How does a small helical protein grip a surface where carboxylates sit beside an exposed tyrosine and valine? Charged groups are costly to pull out of water unless they find partners, while their nonpolar neighbours favor being covered. That was the problem posed by this site on the glycine cleavage system H protein from Stramenopiles. All structures and binding effects described here came from computational prediction, and none was measured.

Target sequence: MSLASICRIPNLPHNVLRHRQHVKKFAKCVSAKNLPFGAFFSTYYTPQHEYIKVEGKVGTIGITDFAQNSLGDVVYVELPSVGETFSKGDVFGAVESVKTASDTFTPVTGKVEAINEQLTENSHLVNEDAMNKGWFIKISVDDPTDLEDLMDEASYQKHCENEEH

Starting minibinder, 63 residues: DNEREARIKDLKYRLRRMEKRLRKKIRKLREAGSPEERAKRIRKIKMIIKIMILLIRILKELQ

Backbone model:
């Protein structure tokens, strides 16, 4: 399977994407909140399949679709307490599935500002909507330089492709 | 075989971690300041127990 086949999908050309993007408020700068420093929110990834969506000085952390697919049915999520502090690379929680368990690691140093209380009885949200409703914690980004060695979307996609082999 | 023994060892480790979480949450149950908060903590405890029962069943099928 080659990446070239993705680029050759005729219905993706600007005609369709341009229409959808204009209708869907969306992928373009409309969804951005005009943050001054490049302003916008940005998503970064770890090699261990956590994501962090940074908006201003707060990051929302969860696990990716690659991770939730690898784990299978998530049955329990262990989360920290609000107010707890962590250093970059620390374990902040864990995910238990039917098949296995995995620790979760924070990509940044900071203090936990919120946890997703819905995951207590609705752990399936991690499988169904990992990148949105399935978020785990919100953490302060105390040192923005912590983001410098994280992966962007393109690098993360390559990382995932390499792990499949 | 060795793969089966590794799975058994892993399941026992997961059960010990779940038991530790359970004990911690039971201790914290007394700190709930409202009936609503207490109910939330009880629901989490029930979920941990359900997961432990599942892991125990899997472990018994492997032994």
């Amino acid at each position: 399977m080659s990446l070239a086949s993705i680029c050759r999908i005729p219905n993706l050309p600007h005609n369709v994407l341009r229409h959808r993007q204009h209708v869907k408020k969306f992928a373009k700068c409309v969804s951005a909140k005009n943050l001054p420093f490049g302003a916008f929110f940005s998503t970064y990834y770890t090699p261990q399949h956590e994501y962090i969506k940074v908006e201003g000085k707060v990051g929302t952390i969860g696990i990716t679709d690659f991770a939730q697919n690898s784990l299978g049915d998530v049955v329990y999520v262990e989360l920290p307490s609000v107010g707890e502090t962590f250093s970059k690379g620390d374990v902040f929680g864990a995910v238990e599935s039917v098949k296995t368990a995995s620790d979760t690691f924070t990509p940044v140093t900071g203090k936990v500002e919120a946890i997703n209380e819905q995951l207590t009885e609705n752990s399936h949200l991690v499988n169904e909507d990992a990148m949105n409703k399935g978020w785990f914690i919100k953490i302060s980004v105390d040192d923005p330089t912590d983001l410098e060695d994280l992966m962007d979307e393109a690098s993360y996609q390559k990382h995932c492709e390499n792990e499949e082999h | 075989d060795n793969e089966r023994e590794a799975r058994i060892k892993d399941l026992k480790y997961r059960l010990r971690r779940m038991e530790k979480r359970l004990r911690k949450k039971i201790r914290k149950l007394r700190e709930a300041g409202s009936p609503e908060e207490r109910a939330k903590r009880i629901r989490k405890i029930k979920m941990i127990i359900k997961i432990m029962i599942l892991l125990i069943r899997i472990l018994k099928e492997l032994q």

In the starting model, the binder's first helix presented Arg14, Arg17, Met18, Arg21 and Lys25 to target strands bearing Tyr76, Glu78, Glu96 and Asp103. Its second helix laid Ile48 and Ile51 over the target's Val75 and Tyr76 patch, while Arg43 and Lys44 reached a target helix. Each round made replacements in the best binder so far, called the reference, and was judged against it.

Round 1 tried Lys44→Tyr, which was predicted to destabilize the complex severely. The lysine had rested against target Thr120, but with tyrosine there the binder could not be placed reliably. A bulky, neutral ring may have been a poor substitute for a flexible cation beside this acidic target helix.

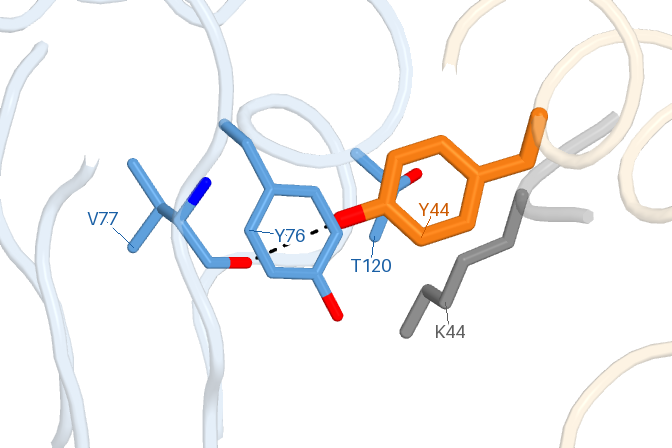
Lys44→Tyr, with the old side chain in gray, the new one in orange, and target Tyr76, Val77 and Thr120 in blue. Dashes in these pictures mark polar contacts in a single prediction; the text counts only contacts that most of the models share.

In round 2, Arg21→Phe/Ile48→Phe was predicted to be strongly destabilizing. Arg21 had formed a salt bridge with target Glu96 and leaned on Glu78, while Ile48 had touched target Tyr76. No dependable binding geometry emerged. Lost charge pairing and crowding were both plausible causes, but the effects of the two replacements could not be separated.

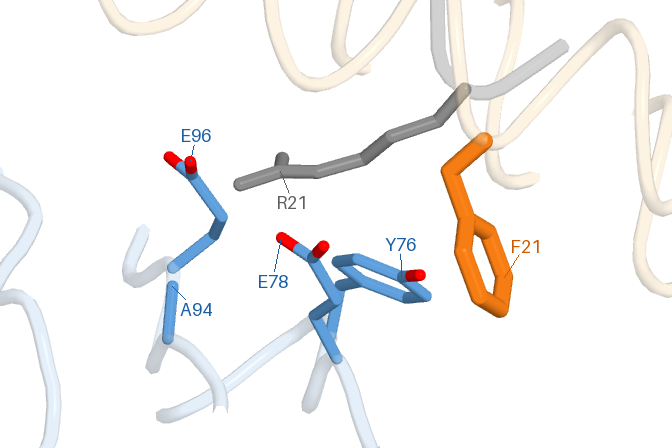
Arg21→Phe beside target Tyr76, Glu78, Ala94 and Glu96.

Round 3 made Arg14→Tyr, and the prediction was a large loss of complex stability. This arginine had paired with target Glu96, hydrogen-bonded to the backbone of Ser97 and Thr100, and lain against Thr100 and Ala101. The variant's placement was uncertain, probably because a phenol cannot reproduce that polar network.

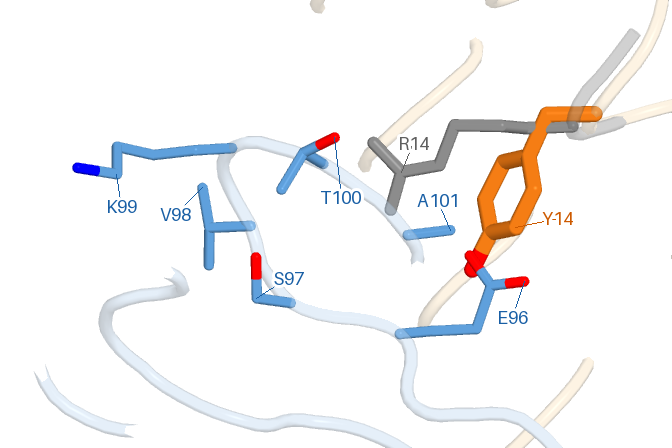
Arg14→Tyr laid onto the reference pose, with target Glu96 through Ala101.

Round 4 combined Lys25→Asn/Ile58→Leu, a pair predicted to destabilize the complex greatly. Lys25 had made a salt bridge to target Glu78, whereas asparagine held no lasting contact. Position 58, on the second helix, engaged the target with neither side chain. New salt bridges from binder Arg21 to target Glu78 and binder Lys40 to target Glu117 evidently did not compensate. Losing Lys25 seemed the likelier cause, though it was not tested alone.

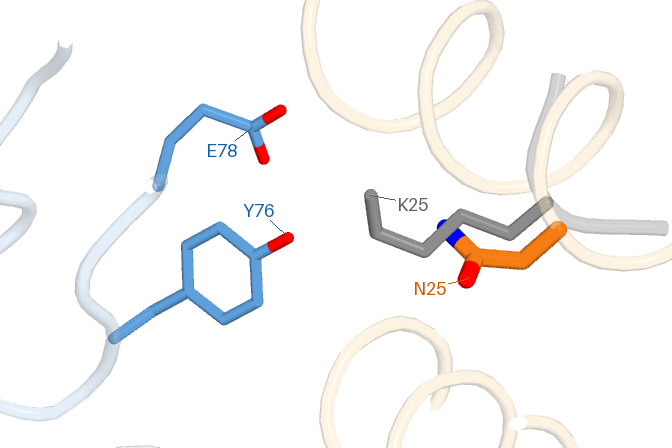
Lys25→Asn near target Tyr76 and Glu78.

Arg21→Asn, in round 5, was predicted to leave the complex far less stable. The model no longer settled on a trustworthy arrangement. Asparagine is short and neutral, so it presumably could neither reach target Glu96 nor offset its charge as arginine had.

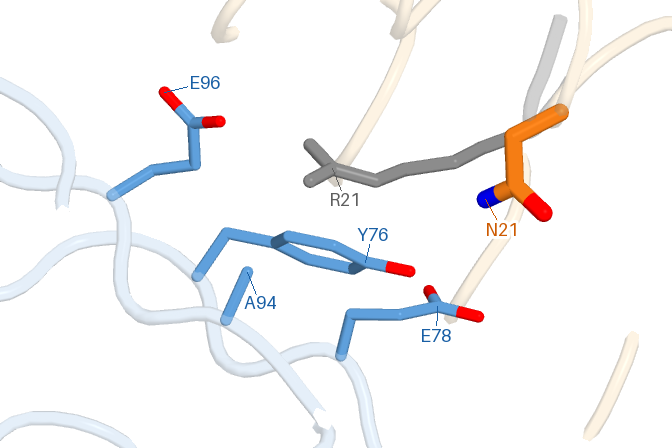
Arg21→Asn superimposed on the reference pose, with target Tyr76, Glu78 and Glu96.

Round 6 introduced Arg14→Glu/Met18→Tyr, with a large predicted destabilization. Met18 had nestled against target Tyr76 and Glu96, and the variant's contacts could not be assigned with confidence. Glutamate at binder position 14 would be expected to repel target Glu96, although the larger ring at 18 may also have contributed.

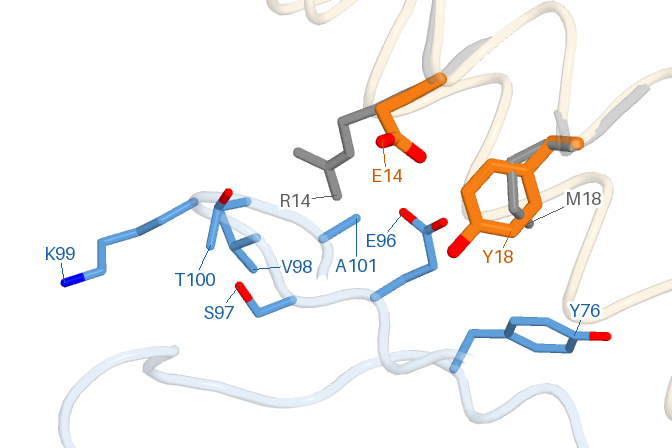
Arg14→Glu/Met18→Tyr laid onto the reference pose, with target Tyr76 and Glu96 through Ala101.

Round 7 tested Arg21→Lys, which was predicted to destabilize the complex sharply. Although the positive charge remained, no reliable docking resulted. This suggested that engaging target Glu96 and Glu78 depended on arginine's longer reach or its flat guanidinium group as well.

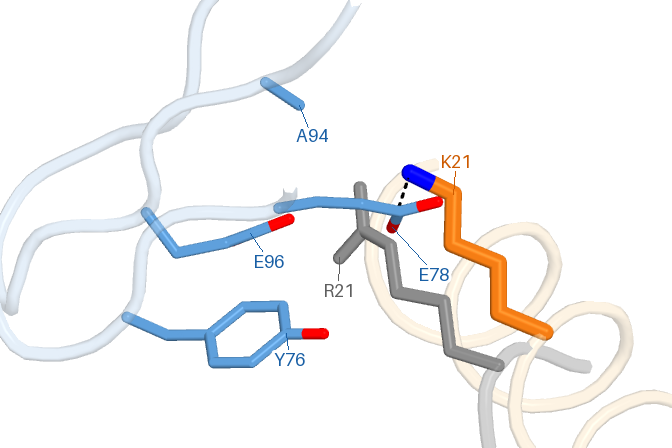
Arg21→Lys among target Tyr76, Glu78, Ala94 and Glu96.

In round 8, Asp1→Ser was predicted to stabilize the complex, and the variant became the reference. Neither residue, at the binder's N-terminal tip, made a persistent target contact, and elsewhere binder Arg43 stopped packing against target Glu121. The contacts did not explain the gain. Removing a negative charge might have helped against an acidic partner.

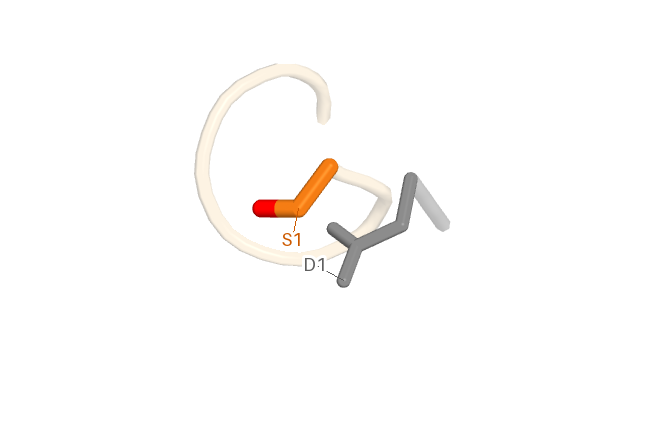
Asp1→Ser, with no target residue near enough to be drawn.

Round 9 added Arg14→Gln to the Ser1 reference and was predicted to destabilize the complex heavily. The binding mode became unclear. Glutamine can donate hydrogen bonds, but it probably lacked the length and charge to hold both target Glu96 and the nearby backbone.

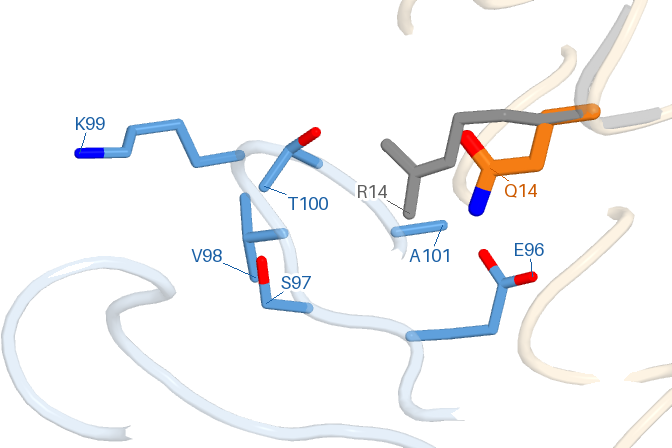
Arg14→Gln overlaid on the reference pose, with target Glu96 through Ala101.

Lys44→His followed in round 10, and the complex was predicted to be much less stable. In this reference the lysine only grazed target Ile115, Glu117 and Thr120. Histidine sat against Thr120 and hydrogen-bonded to it, while binder Arg21 and Ile51 gained packing with target Glu96 and Tyr76, respectively. Those added contacts did not account for the result. Histidine is mostly neutral, so lost electrostatic attraction was a possible reason, and one that also fitted tyrosine.

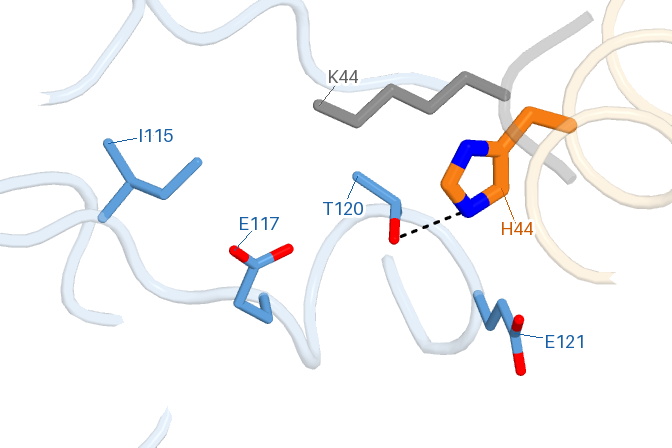
Lys44→His beside target Ile115, Glu117, Thr120 and Glu121.

Round 11 made Arg21→Glu, predicted to be severely destabilizing. The binder had no well-defined position on the target. A carboxylate between target Glu78 and Glu96 would likely have turned the former salt bridge into repulsion.

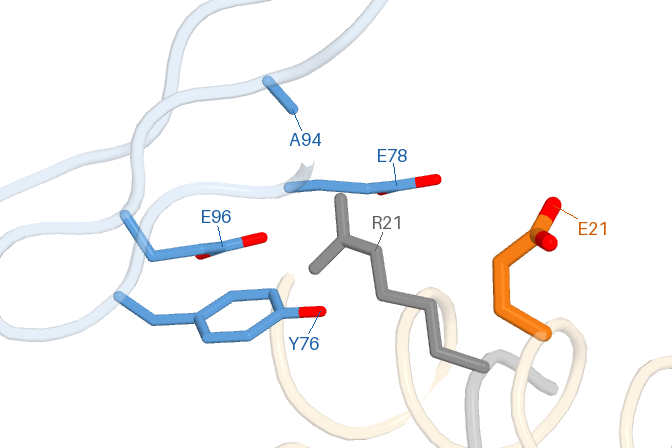
Arg21→Glu with target Tyr76, Glu78, Ala94 and Glu96.

For Arg14→Lys in round 12, the prediction was a steep drop in complex stability, with no credible bound arrangement. Lysine could in principle pair with target Glu96, but its compact ammonium group probably could not also span the backbone of Ser97 and Thr100.

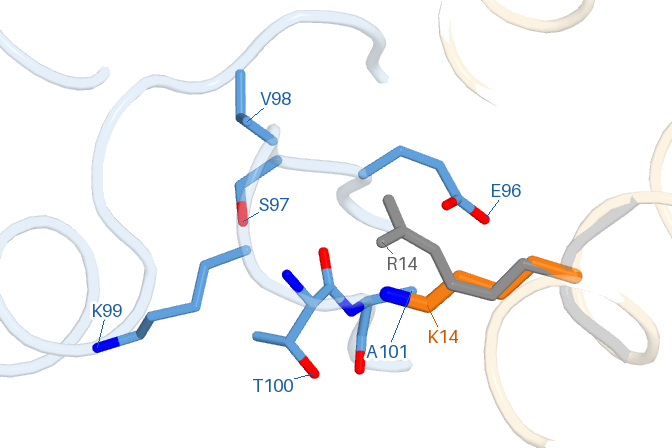
Arg14→Lys laid onto the reference pose, with target Glu96 through Ala101.

Round 13 repeated Lys44→Tyr, now alongside Ser1, and it was again predicted to destabilize the complex greatly. Light contacts around target Glu117 and Thr120 gave way to an uncertain placement. A residue that only brushed the target could apparently still matter.

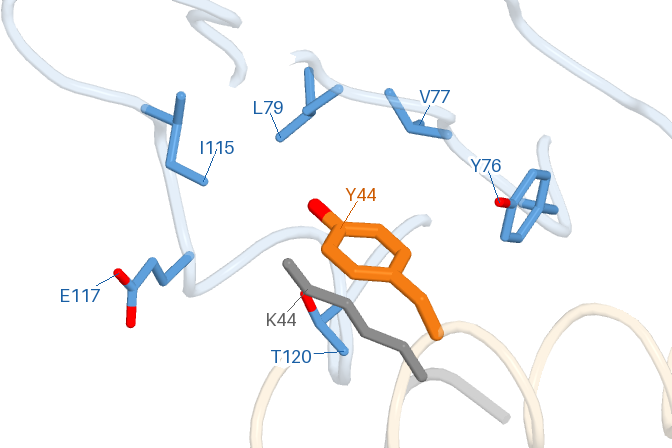
Lys44→Tyr near target Tyr76, Ile115, Glu117 and Thr120.

Round 14 revisited Arg21→Asn in the same background, and strong destabilization was predicted once more. The reference still had the salt bridge to target Glu96, and the variant could not be docked convincingly. Ser1 evidently could not make up for the missing arginine.

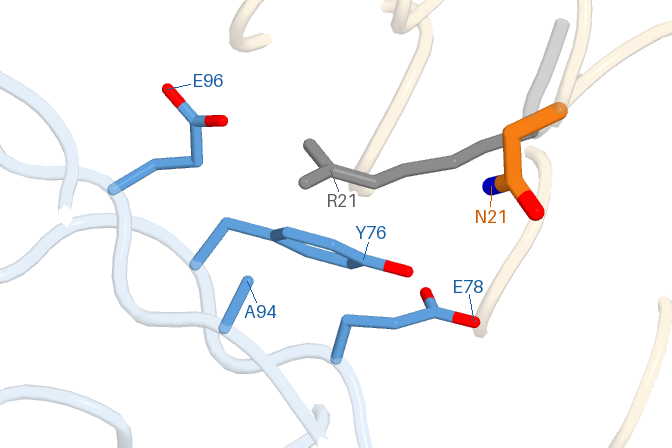
Arg21→Asn overlaid on the reference pose, with target Tyr76, Glu78 and Glu96.

Round 15 tried Leu55→Phe, which was predicted to stabilize the complex and was carried forward. The leucine, on the second helix, had no sustained target contact, while phenylalanine just reached target Glu96. The larger ring may have filled space at the interface's edge, though so light a touch was a thin explanation.

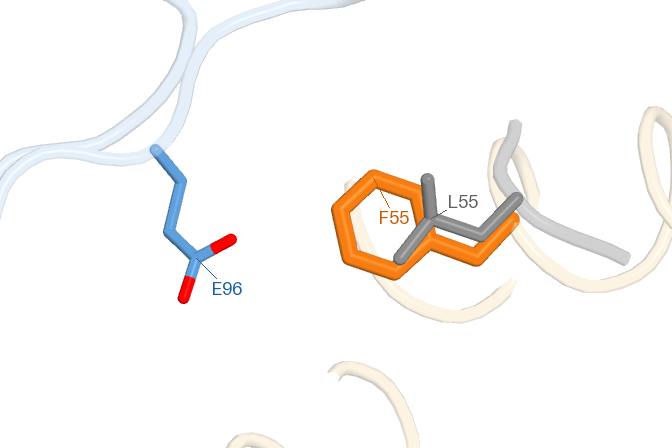
Leu55→Phe next to target Glu96.

In round 16, Arg41→Tyr/Ile51→Val was predicted to stabilize the complex relative to the Phe55 reference, and both replacements were kept. Position 41, on the second helix, had no regular target contact before or after, and valine preserved isoleucine's packing against target Val75. Elsewhere, binder Arg43 regained its packing with target Glu121, while target Thr120 gained a hydrogen bond from binder Lys44 and contact with binder Met47. The second helix may have seated better, but neither replacement could be credited alone.

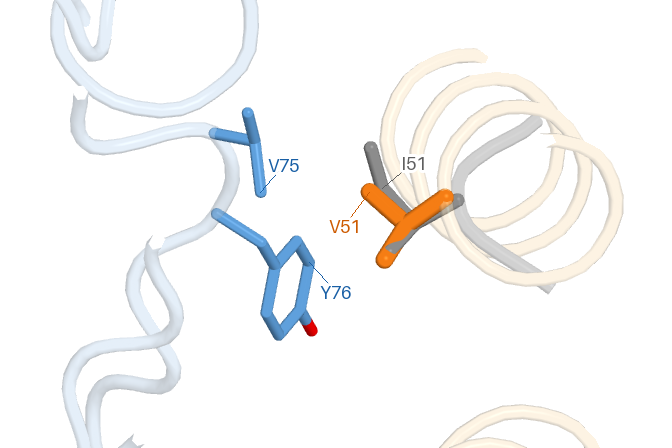
Ile51→Val beside target Val75 and Tyr76.

The best variant in the series therefore carried Asp1→Ser/Arg41→Tyr/Ile51→Val/Leu55→Phe, and was predicted to form a far more stable complex than the start, with a confidently modelled interface.

Its sequence: SNEREARIKDLKYRLRRMEKRLRKKIRKLREAGSPEERAKYIRKIKMIIKVMILFIRILKELQ

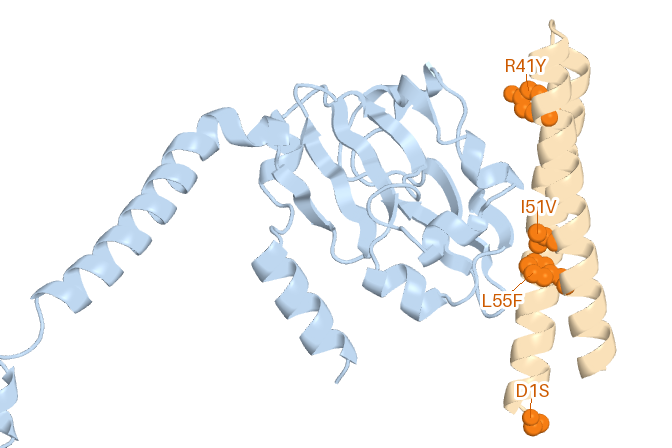
The whole final complex, with the target in pale blue, the binder in pale orange, and side chains that differ from the start as orange spheres.

For this target, the predictions favored a positively charged first helix with arginine specifically at 14 and 21. Both paired with target Glu96, and Arg14 also held the neighbouring backbone. Flanking them, binder Arg17 and Lys25 met target Asp103 and Glu78, respectively. Binder Met18, Ile48 and Val51 supplied nonpolar cover for the target's Val75 and Tyr76 patch, though none of these flanking or covering positions was varied alone. On the second helix, lysine was preferred at 44, where it joined Lys40 in pairing with target Glu117 in the final model.

At the periphery, the predictions favored serine at 1, phenylalanine at 55, and Tyr41 together with Val51. They argued against neutral or acidic residues, and even lysine, at 14 and 21, against tyrosine or histidine at 44, and more tentatively against giving up Lys25.